Researcher: How does a nanobody grip a largely helical surface where aromatic and aliphatic side chains lie among charged groups? Covering the oily parts is favorable, but burying a polar group without a partner is costly. Our target is a bacterial DUF4143 domain-containing protein.

Target sequence: MFDLGVINALCRRLEAEPVRGTNLYGRLFERFIILEIYRLNRYSEKDWPMFYWRTSQGAEVDIVLETRREILGVEIKSKGQIRPSDLRGLYSFLGDYKGSRGICITTSDRPYEVNGIECLPWQEFFQKFFP

Starting nanobody: QVQLQESGGGLVQPGGSLRLSCAASGRISSVNIMSWFRQAPGKEREFVAVAMSGLTSTFYADSVQGRFTVSRDDAKNTVYLQMNSLKPEDTAVYYCAIVEFTSSDGELEYWGQGTQVTVSA

In silico complex, binder last:
């Protein structure tokens, strides 16, 4: 359920609102990463099914990838220090899908873990899953 | 502290081309978004184009789509704007902006001083 229209809307918001101190750059970062995952998935011919995940209670995961080995829930954050509250959607996702794996893409310099969720610098995510 | 230096502006005839450059001096995070904005006299500043470090995706304002191309040289922390098929309505001061995403400081935003582009017969 990739939506290119959301990217266009974010670009129009940059025209209409002050860019300093807004959430728009965080949203733009997320969309750049999602689009790159989509492009590399197609380019590599892995063609893993990709979709957005949400529940009726509002839990969300930015991308779900169905790889050959596992179902991968991916959250994208434009910050380096991830708190458990940032990962609520991933915890919900992992509870619903046994055997799935959760990853948080971050702007941190190094990988680390928060309550069993692997937090990866965005460059390392791409190296790991799209070598 | 990061400082931005734009160059490449000038006077050009309609249908002409210009290439703007913006180089960042100082240390910036390898995770950054570089953007071009413009402001014509008496108008609000408007978005032109944006590109992220390390990625090939680019996004443009509707008014310049197909005519302008943004690109980056990440090794030099430099963003470019190739402007083709210029029109009088493209006349403006063009500003470079960088937003960097740091592991400790969150988002930091920097702006250049601007470079004048004038499209006139």
């Amino acid at each position: 359920m990739f939506d290119l229209g959301v990217i266009n809307a974010l670009c129009r918001r940059l025209e209409a609102e002050p860019v300093r101190g807004t959430n728009l750059y965080g949203r733009l970062f997320e969309r750049f990463i999602i689009l790159e995952i989509y492009r590399l998935n197609r380019y590599s011919e892995k063609d893993w099914p990709m979709f957005y995940w949400r529940t009726s209670q509002g839990a969300e995961v930015d991308i779900v990838l169905e790889t050959r080995r596992e179902i991968l829930g991916v959250e994208i954050k434009s910050k380096g220090q991830i708190r458990p509250s940032d990962l609520r959607g991933l915890y919900s996702f992992l509870g619903d899908y046994k055997g799935s794996r959760g990853i948080c893409i971050t702007t941190s310099d190094r990988p680390y873990e928060v309550n069993g969720i692997e937090c990866l610098p965005w460059q390392e995510f791409f190296q790991k899953f799209f070598p | 502290q990061v400082q931005l230096q734009e160059s490449g502006g000038g006077l050009v005839q309609p249908g002409g081309s210009l290439r703007l450059s913006c180089a960042a001096s100082g240390r910036i995070s390898s995770v950054n978004i570089m953007s071009w904005f413009r402001q014509a006299p008496g108008k609000e500043r408007e978005f032109v184009a944006v590109a992220m470090s390390g990625l090939t995706s680019t996004f443009y304002a509707d008014s310049v789509q197909g005519r302008f191309t943004v690109s980056r040289d990440d090794a030099k922390n430099t963003v470019y704007l190739q402007m083709n098929s210029l029109k009088p309505e493209d006349t403006a001061v063009y500003y470079c902006a960088i937003v960097e995403f740091t592991s400790s400081d969150g988002e930091l935003e920097y702006w250049g001083q601007g470079t004048q582009v004038t499209v006139s017969a």

Modeller: Every structure and binding effect here is predicted from modelled interfaces, and none is measured. Numbering is sequential along each chain, with no antibody scheme, and all substitutions are in the binder.

Researcher: The first round is p.Asp105Gly + p.Gly106Pro in CDR3. Does it leave predicted binding unchanged?

Modeller: No, it goes up, and this becomes the working design. Neither old residue has a steady contact. Now Pro106 rests against target Tyr25, Gly105 brushes target Ser78 and Lys79, and binder Ser103 gains a backbone hydrogen bond with target Gln81. Proline's ring suits an aromatic face and may steady the loop, though the two substitutions share the credit.

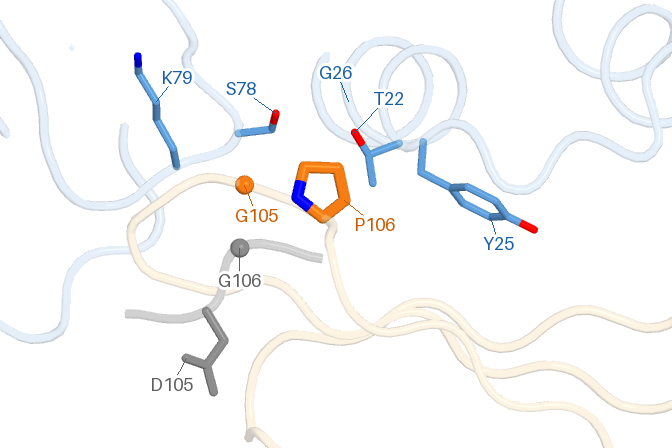
p.Asp105Gly + p.Gly106Pro near target Tyr25, Ser78 and Lys79, with the old binder overlaid on the new pose, old side chains gray, new ones orange and target residues blue. The close-ups each come from a single predicted structure, whose polar contacts are dashed; some don't hold up in repeat predictions, and the text doesn't count them.

Researcher: What would you anticipate from p.Val50Ile + p.Phe101Trp?

Modeller: A predicted improvement, and both carry forward. In CDR2, Ile50 meets target Phe32 as valine did. In CDR3, Trp101 keeps phenylalanine's contacts with target Phe29 and Ser78, adds Tyr25 and Thr107, and hydrogen-bonds to the Ser78 backbone. Indole offers a broader face and an NH donor, which plausibly helps, but its effect is not isolated. Elsewhere, binder Val31 reaches target Phe29, while the bond to target Gln81 disappears.

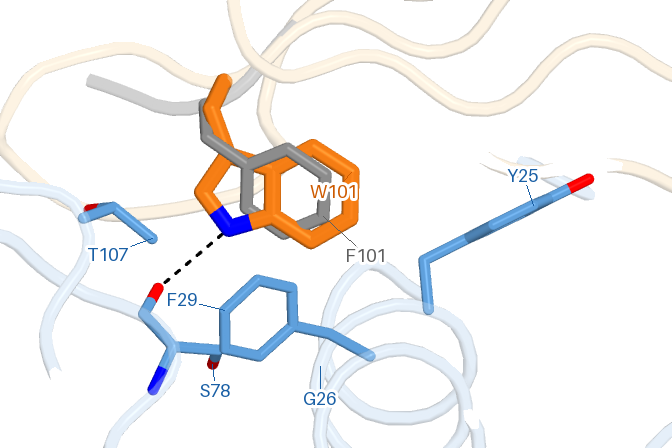
p.Phe101Trp with target Tyr25, Phe29, Ser78 and Thr107.

Researcher: Does the CDR1 variant p.Ser30Ile show enhanced predicted affinity over the working design?

Modeller: No, it is greatly diminished. Ser30 only grazes target Trp122 and Gln123, and the isoleucine variant cannot be placed reliably. This edge may favor a small polar residue over a branched, oily one.

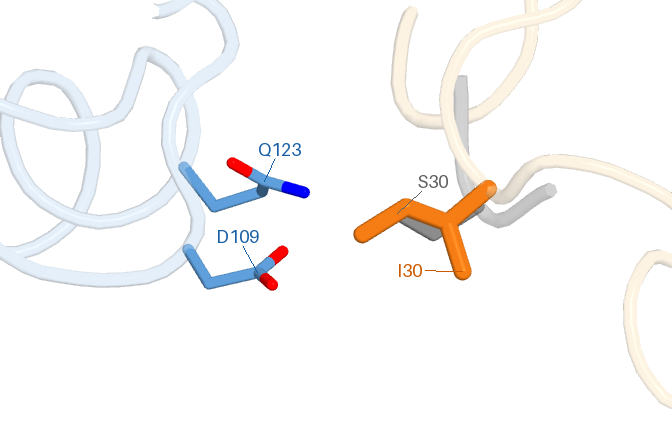
p.Ser30Ile overlaid on the earlier pose, near target Asp109 and Gln123.

Researcher: Does p.Ala51Phe + p.Glu109Tyr leave predicted binding unchanged?

Modeller: Yes, essentially, so neither is kept. CDR2 position 51 hardly reaches target Phe32 with either side chain. In CDR3, Tyr109 retains glutamate's contact with target Val19, adds Tyr25 and hydrogen-bonds to Thr22. Binder Ser57 gains a hydrogen bond to target Arg39 but leaves Leu35, and binder Val31 loses target Phe29. The gains and losses may cancel.

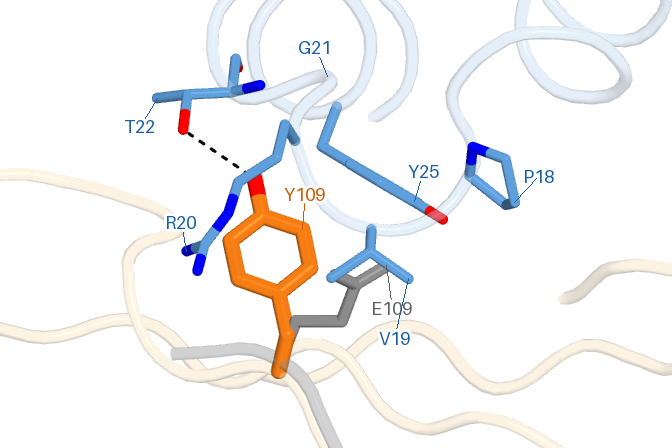
p.Glu109Tyr with target Val19, Thr22 and Tyr25.

Researcher: If you tried p.Ile33Leu in CDR1, what would you expect?

Modeller: A decline in predicted binding, so Ile33 stays. Both isomers lie against target Tyr25 and Phe32, and binder Glu109 even gains a hydrogen bond to that tyrosine. The contacts don't explain the loss, although isoleucine's branching nearer the backbone may fit better.

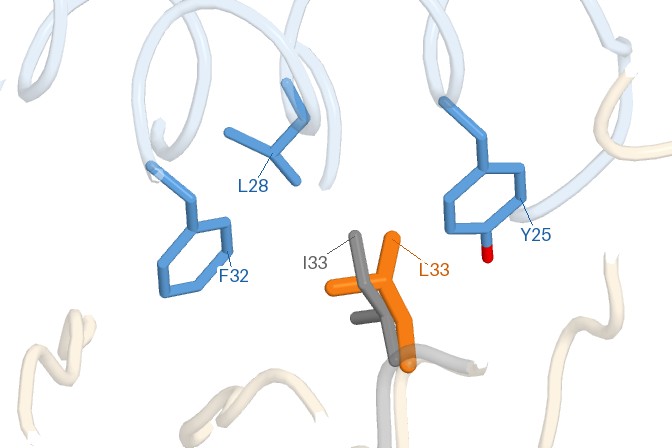
p.Ile33Leu with target Tyr25, Leu28 and Phe32.

Researcher: Does p.Gly54Leu + p.Pro106Val enhance modelled affinity?

Modeller: No, it falls sharply, with no dependable pose. In the working design, CDR2's Gly54 skims target Trp122, and Pro106 sits against target Thr22 and Tyr25. Leucine may crowd the turn, while valine gives up proline's rigidity. Either could be responsible.

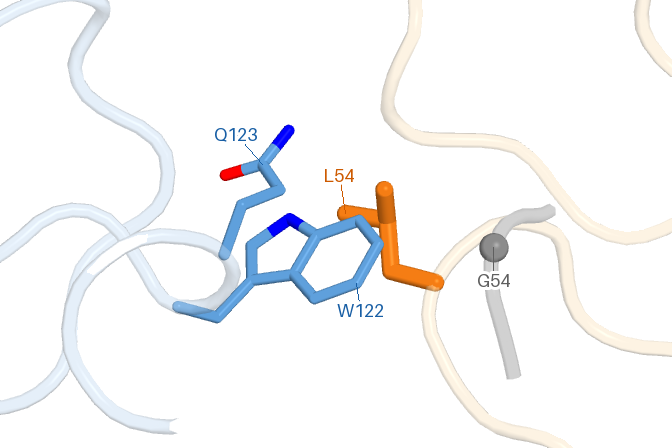
p.Gly54Leu overlaid on the earlier pose, near target Trp122 and Gln123.

Researcher: Is predicted binding unchanged by p.Glu100Ile in CDR3?

Modeller: No, it rises, and Ile100 joins the working design. Neither residue touches the target steadily, and binder Trp101 actually loses its contact with target Tyr25, so the contacts offer no explanation. Removing the charge or adding a beta-branched residue might favor the loop's bound shape.

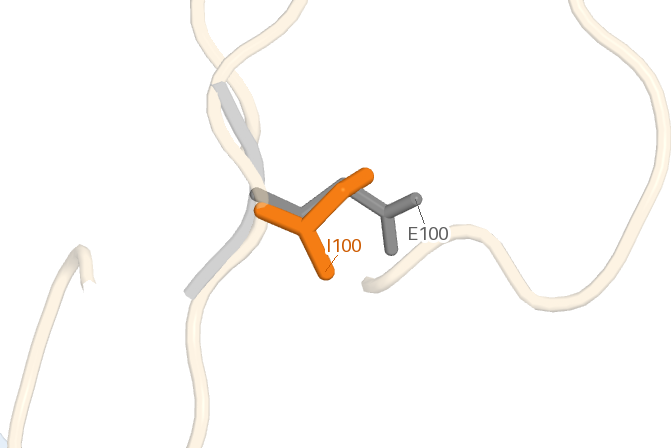
p.Glu100Ile, with no target residue close enough to be drawn.

Researcher: What outcome would you anticipate for p.Met52Leu in CDR2?

Modeller: A steep predicted decline. Met52 nestles among target Phe29, Phe32 and Trp122, whereas leucine yields no trustworthy complex. Methionine's flexible, unbranched chain and polarizable sulfur suit aromatic rings, so shape probably matters here as well as hydrophobicity.

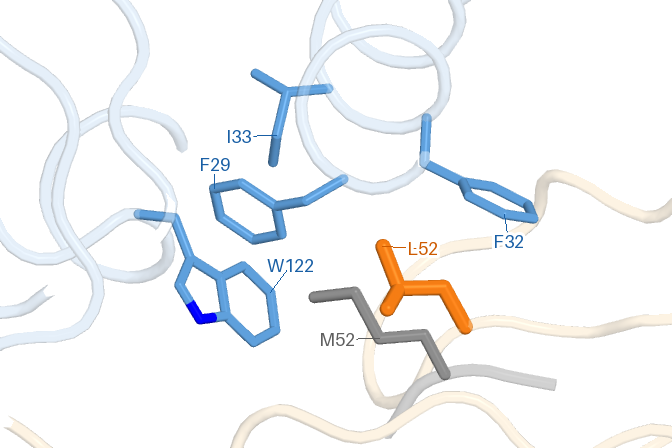
p.Met52Leu with target Phe29, Phe32, Ile33 and Trp122.

Researcher: Does the CDR1 variant p.Val31Glu have higher predicted affinity than the working design?

Modeller: No, far lower. Val31 fits against target Phe29, Thr107 and Trp122, and with glutamate no convincing pose emerges. A carboxylate in this mostly nonpolar niche would probably shed water with little compensation.

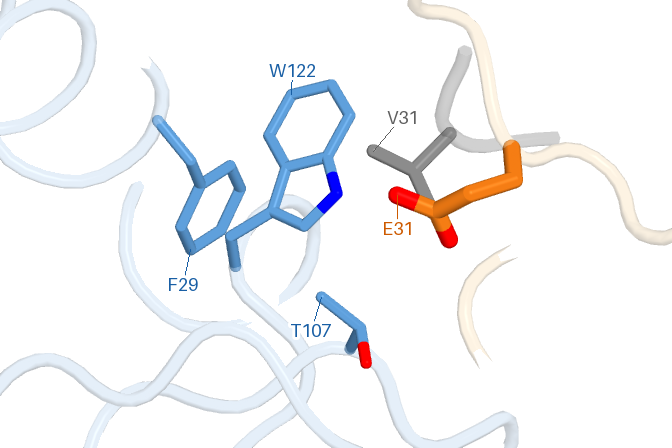
p.Val31Glu with target Phe29, Thr107 and Trp122.

Researcher: Does p.Ser30Glu + p.Ser104Ile leave modelled binding where it is?

Modeller: No, it drops heavily. Glu30 turns serine's faint contact with target Gln123 into a hydrogen bond, and binder Glu109 gains one to target Tyr25. CDR3 position 104 just brushes target Lys79 before and after. These contacts don't account for the drop. A need for smallness at position 30 would fit both replacements there, but Ile104 may contribute.

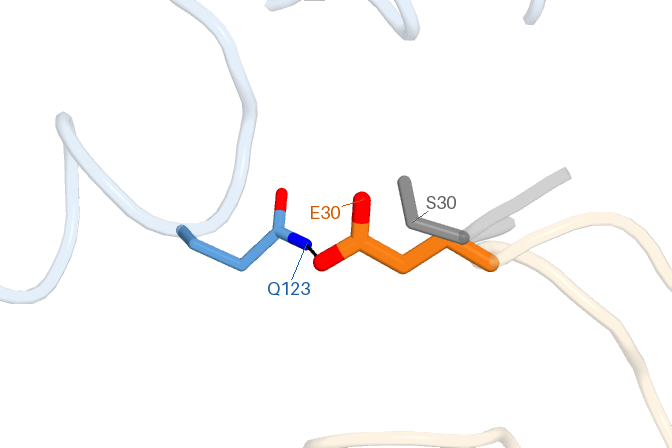
p.Ser30Glu with target Gln123.

Researcher: What would you expect from p.Trp101Leu + p.Gly105Ser in CDR3?

Modeller: A large predicted decline, with no reliable placement. Leucine cannot reproduce tryptophan's broad cover of target Phe29, Ser78 and Thr107, or its hydrogen bond to the Ser78 backbone. Serine may also restrict the loop where Gly105 passes target Ser78 and Lys79. Their effects can't be separated.

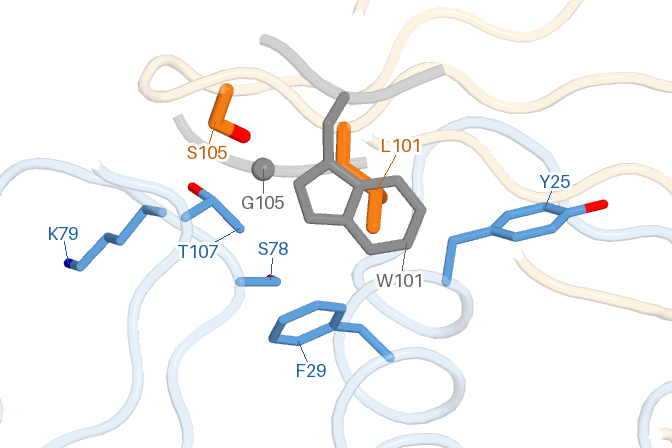
p.Trp101Leu + p.Gly105Ser with target Tyr25, Phe29, Ser78, Lys79 and Thr107.

Researcher: Does p.Ile33Leu + p.Ser35Gly in CDR1 enhance predicted affinity?

Modeller: No, it is much diminished, and the pose becomes uncertain. In the working design, Ile33 leans on target Tyr25, which Ser35 scarcely reaches. Leucine alone was already unfavorable in an earlier background, and glycine may additionally loosen the strand beneath the loop.

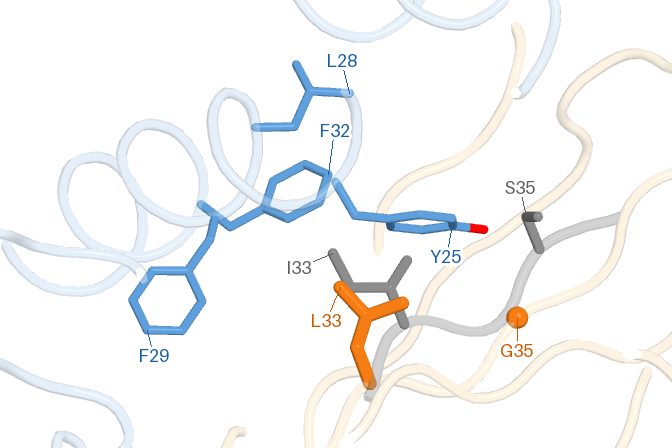
p.Ile33Leu + p.Ser35Gly with target Tyr25, Leu28, Phe29 and Phe32.

Researcher: Does p.Gly54Ala in CDR2 leave predicted binding unchanged?

Modeller: No, it goes down sharply. Glycine only skims target Trp122, yet one added methyl leaves no credible pose. Together with the leucine variant, this suggests that the turn needs glycine's backbone freedom or has no room for a side chain.

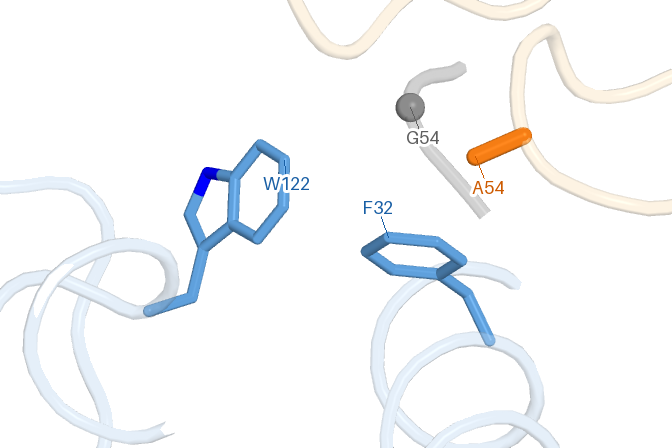
p.Gly54Ala with target Phe32 and Trp122.

Researcher: If you tried p.Val31Phe + p.Ser57Ala, what would you anticipate?

Modeller: A severe predicted decline. Phe31 meets the same target residues as valine: Phe29, Thr107 and Trp122. In CDR2, Ser57 lightly touches target Phe32, Leu35, Glu36 and Arg39, while alanine settles on Phe32 alone. The ring may be too bulky, since glutamate also outsizes valine, but the lost hydroxyl could matter too.

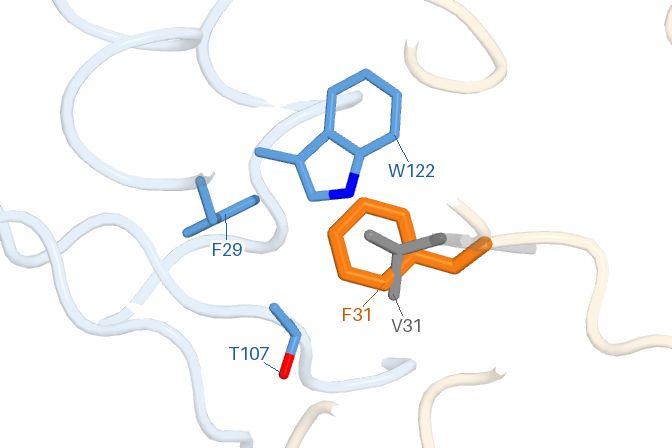
p.Val31Phe with target Phe29, Thr107 and Trp122.

Researcher: Does p.Phe59Tyr + p.Trp101Thr show enhanced modelled affinity?

Modeller: No, it is far weaker, with no well-defined complex. CDR2's Phe59 lies against target Leu4, Ile7, Phe32 and Leu35, where tyrosine might bury an unpaired hydroxyl. Threonine is probably too short to replace Trp101 against target Phe29, Ser78 and Thr107. Neither can be blamed alone.

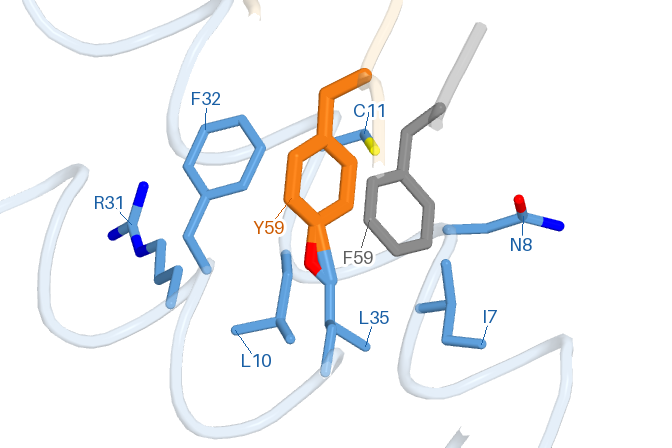
p.Phe59Tyr with target Ile7, Cys11, Phe32 and Leu35.

Researcher: Which design comes out best overall?

Modeller: The one carrying p.Val50Ile + p.Glu100Ile + p.Phe101Trp + p.Asp105Gly + p.Gly106Pro. It is predicted to bind far better than the start, with moderate confidence in its interface.

Final nanobody: QVQLQESGGGLVQPGGSLRLSCAASGRISSVNIMSWFRQAPGKEREFVAIAMSGLTSTFYADSVQGRFTVSRDDAKNTVYLQMNSLKPEDTAVYYCAIVIWTSSGPELEYWGQGTQVTVSA

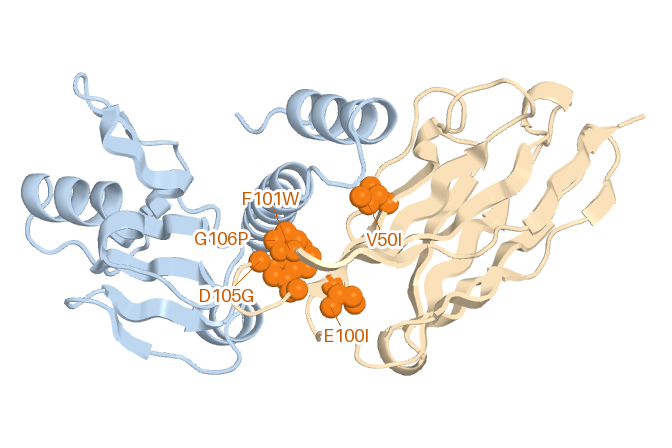
The whole final complex, target pale blue and binder pale orange, with side chains that differ from the start as orange spheres.

Researcher: What does this target want from a binder?

Modeller: The predictions favor closely fitted nonpolar side chains on the target's aromatics. That means compact Val31 and flexible Met52 against target Phe29 and Trp122, Ile50 and Phe59 against target Phe32, and Ile33, Val99 and Pro106 against target Tyr25. They favor a large aromatic donor, Trp101, beside the target's Ser78 backbone, and isoleucine over glutamate at binder position 100. The framework also takes part, although it was not varied: Phe37 meets target Leu14, Phe47 meets target Cys11 and Glu15, and Asp62 forms a salt bridge with target Arg12.

Within the binder, they argue against enlarging Ser30 or Gly54, charging Val31, or putting leucine at 33 or 52. With less certainty, because those substitutions came in pairs, they also disfavor a ring at 31 and a smaller side chain at 101.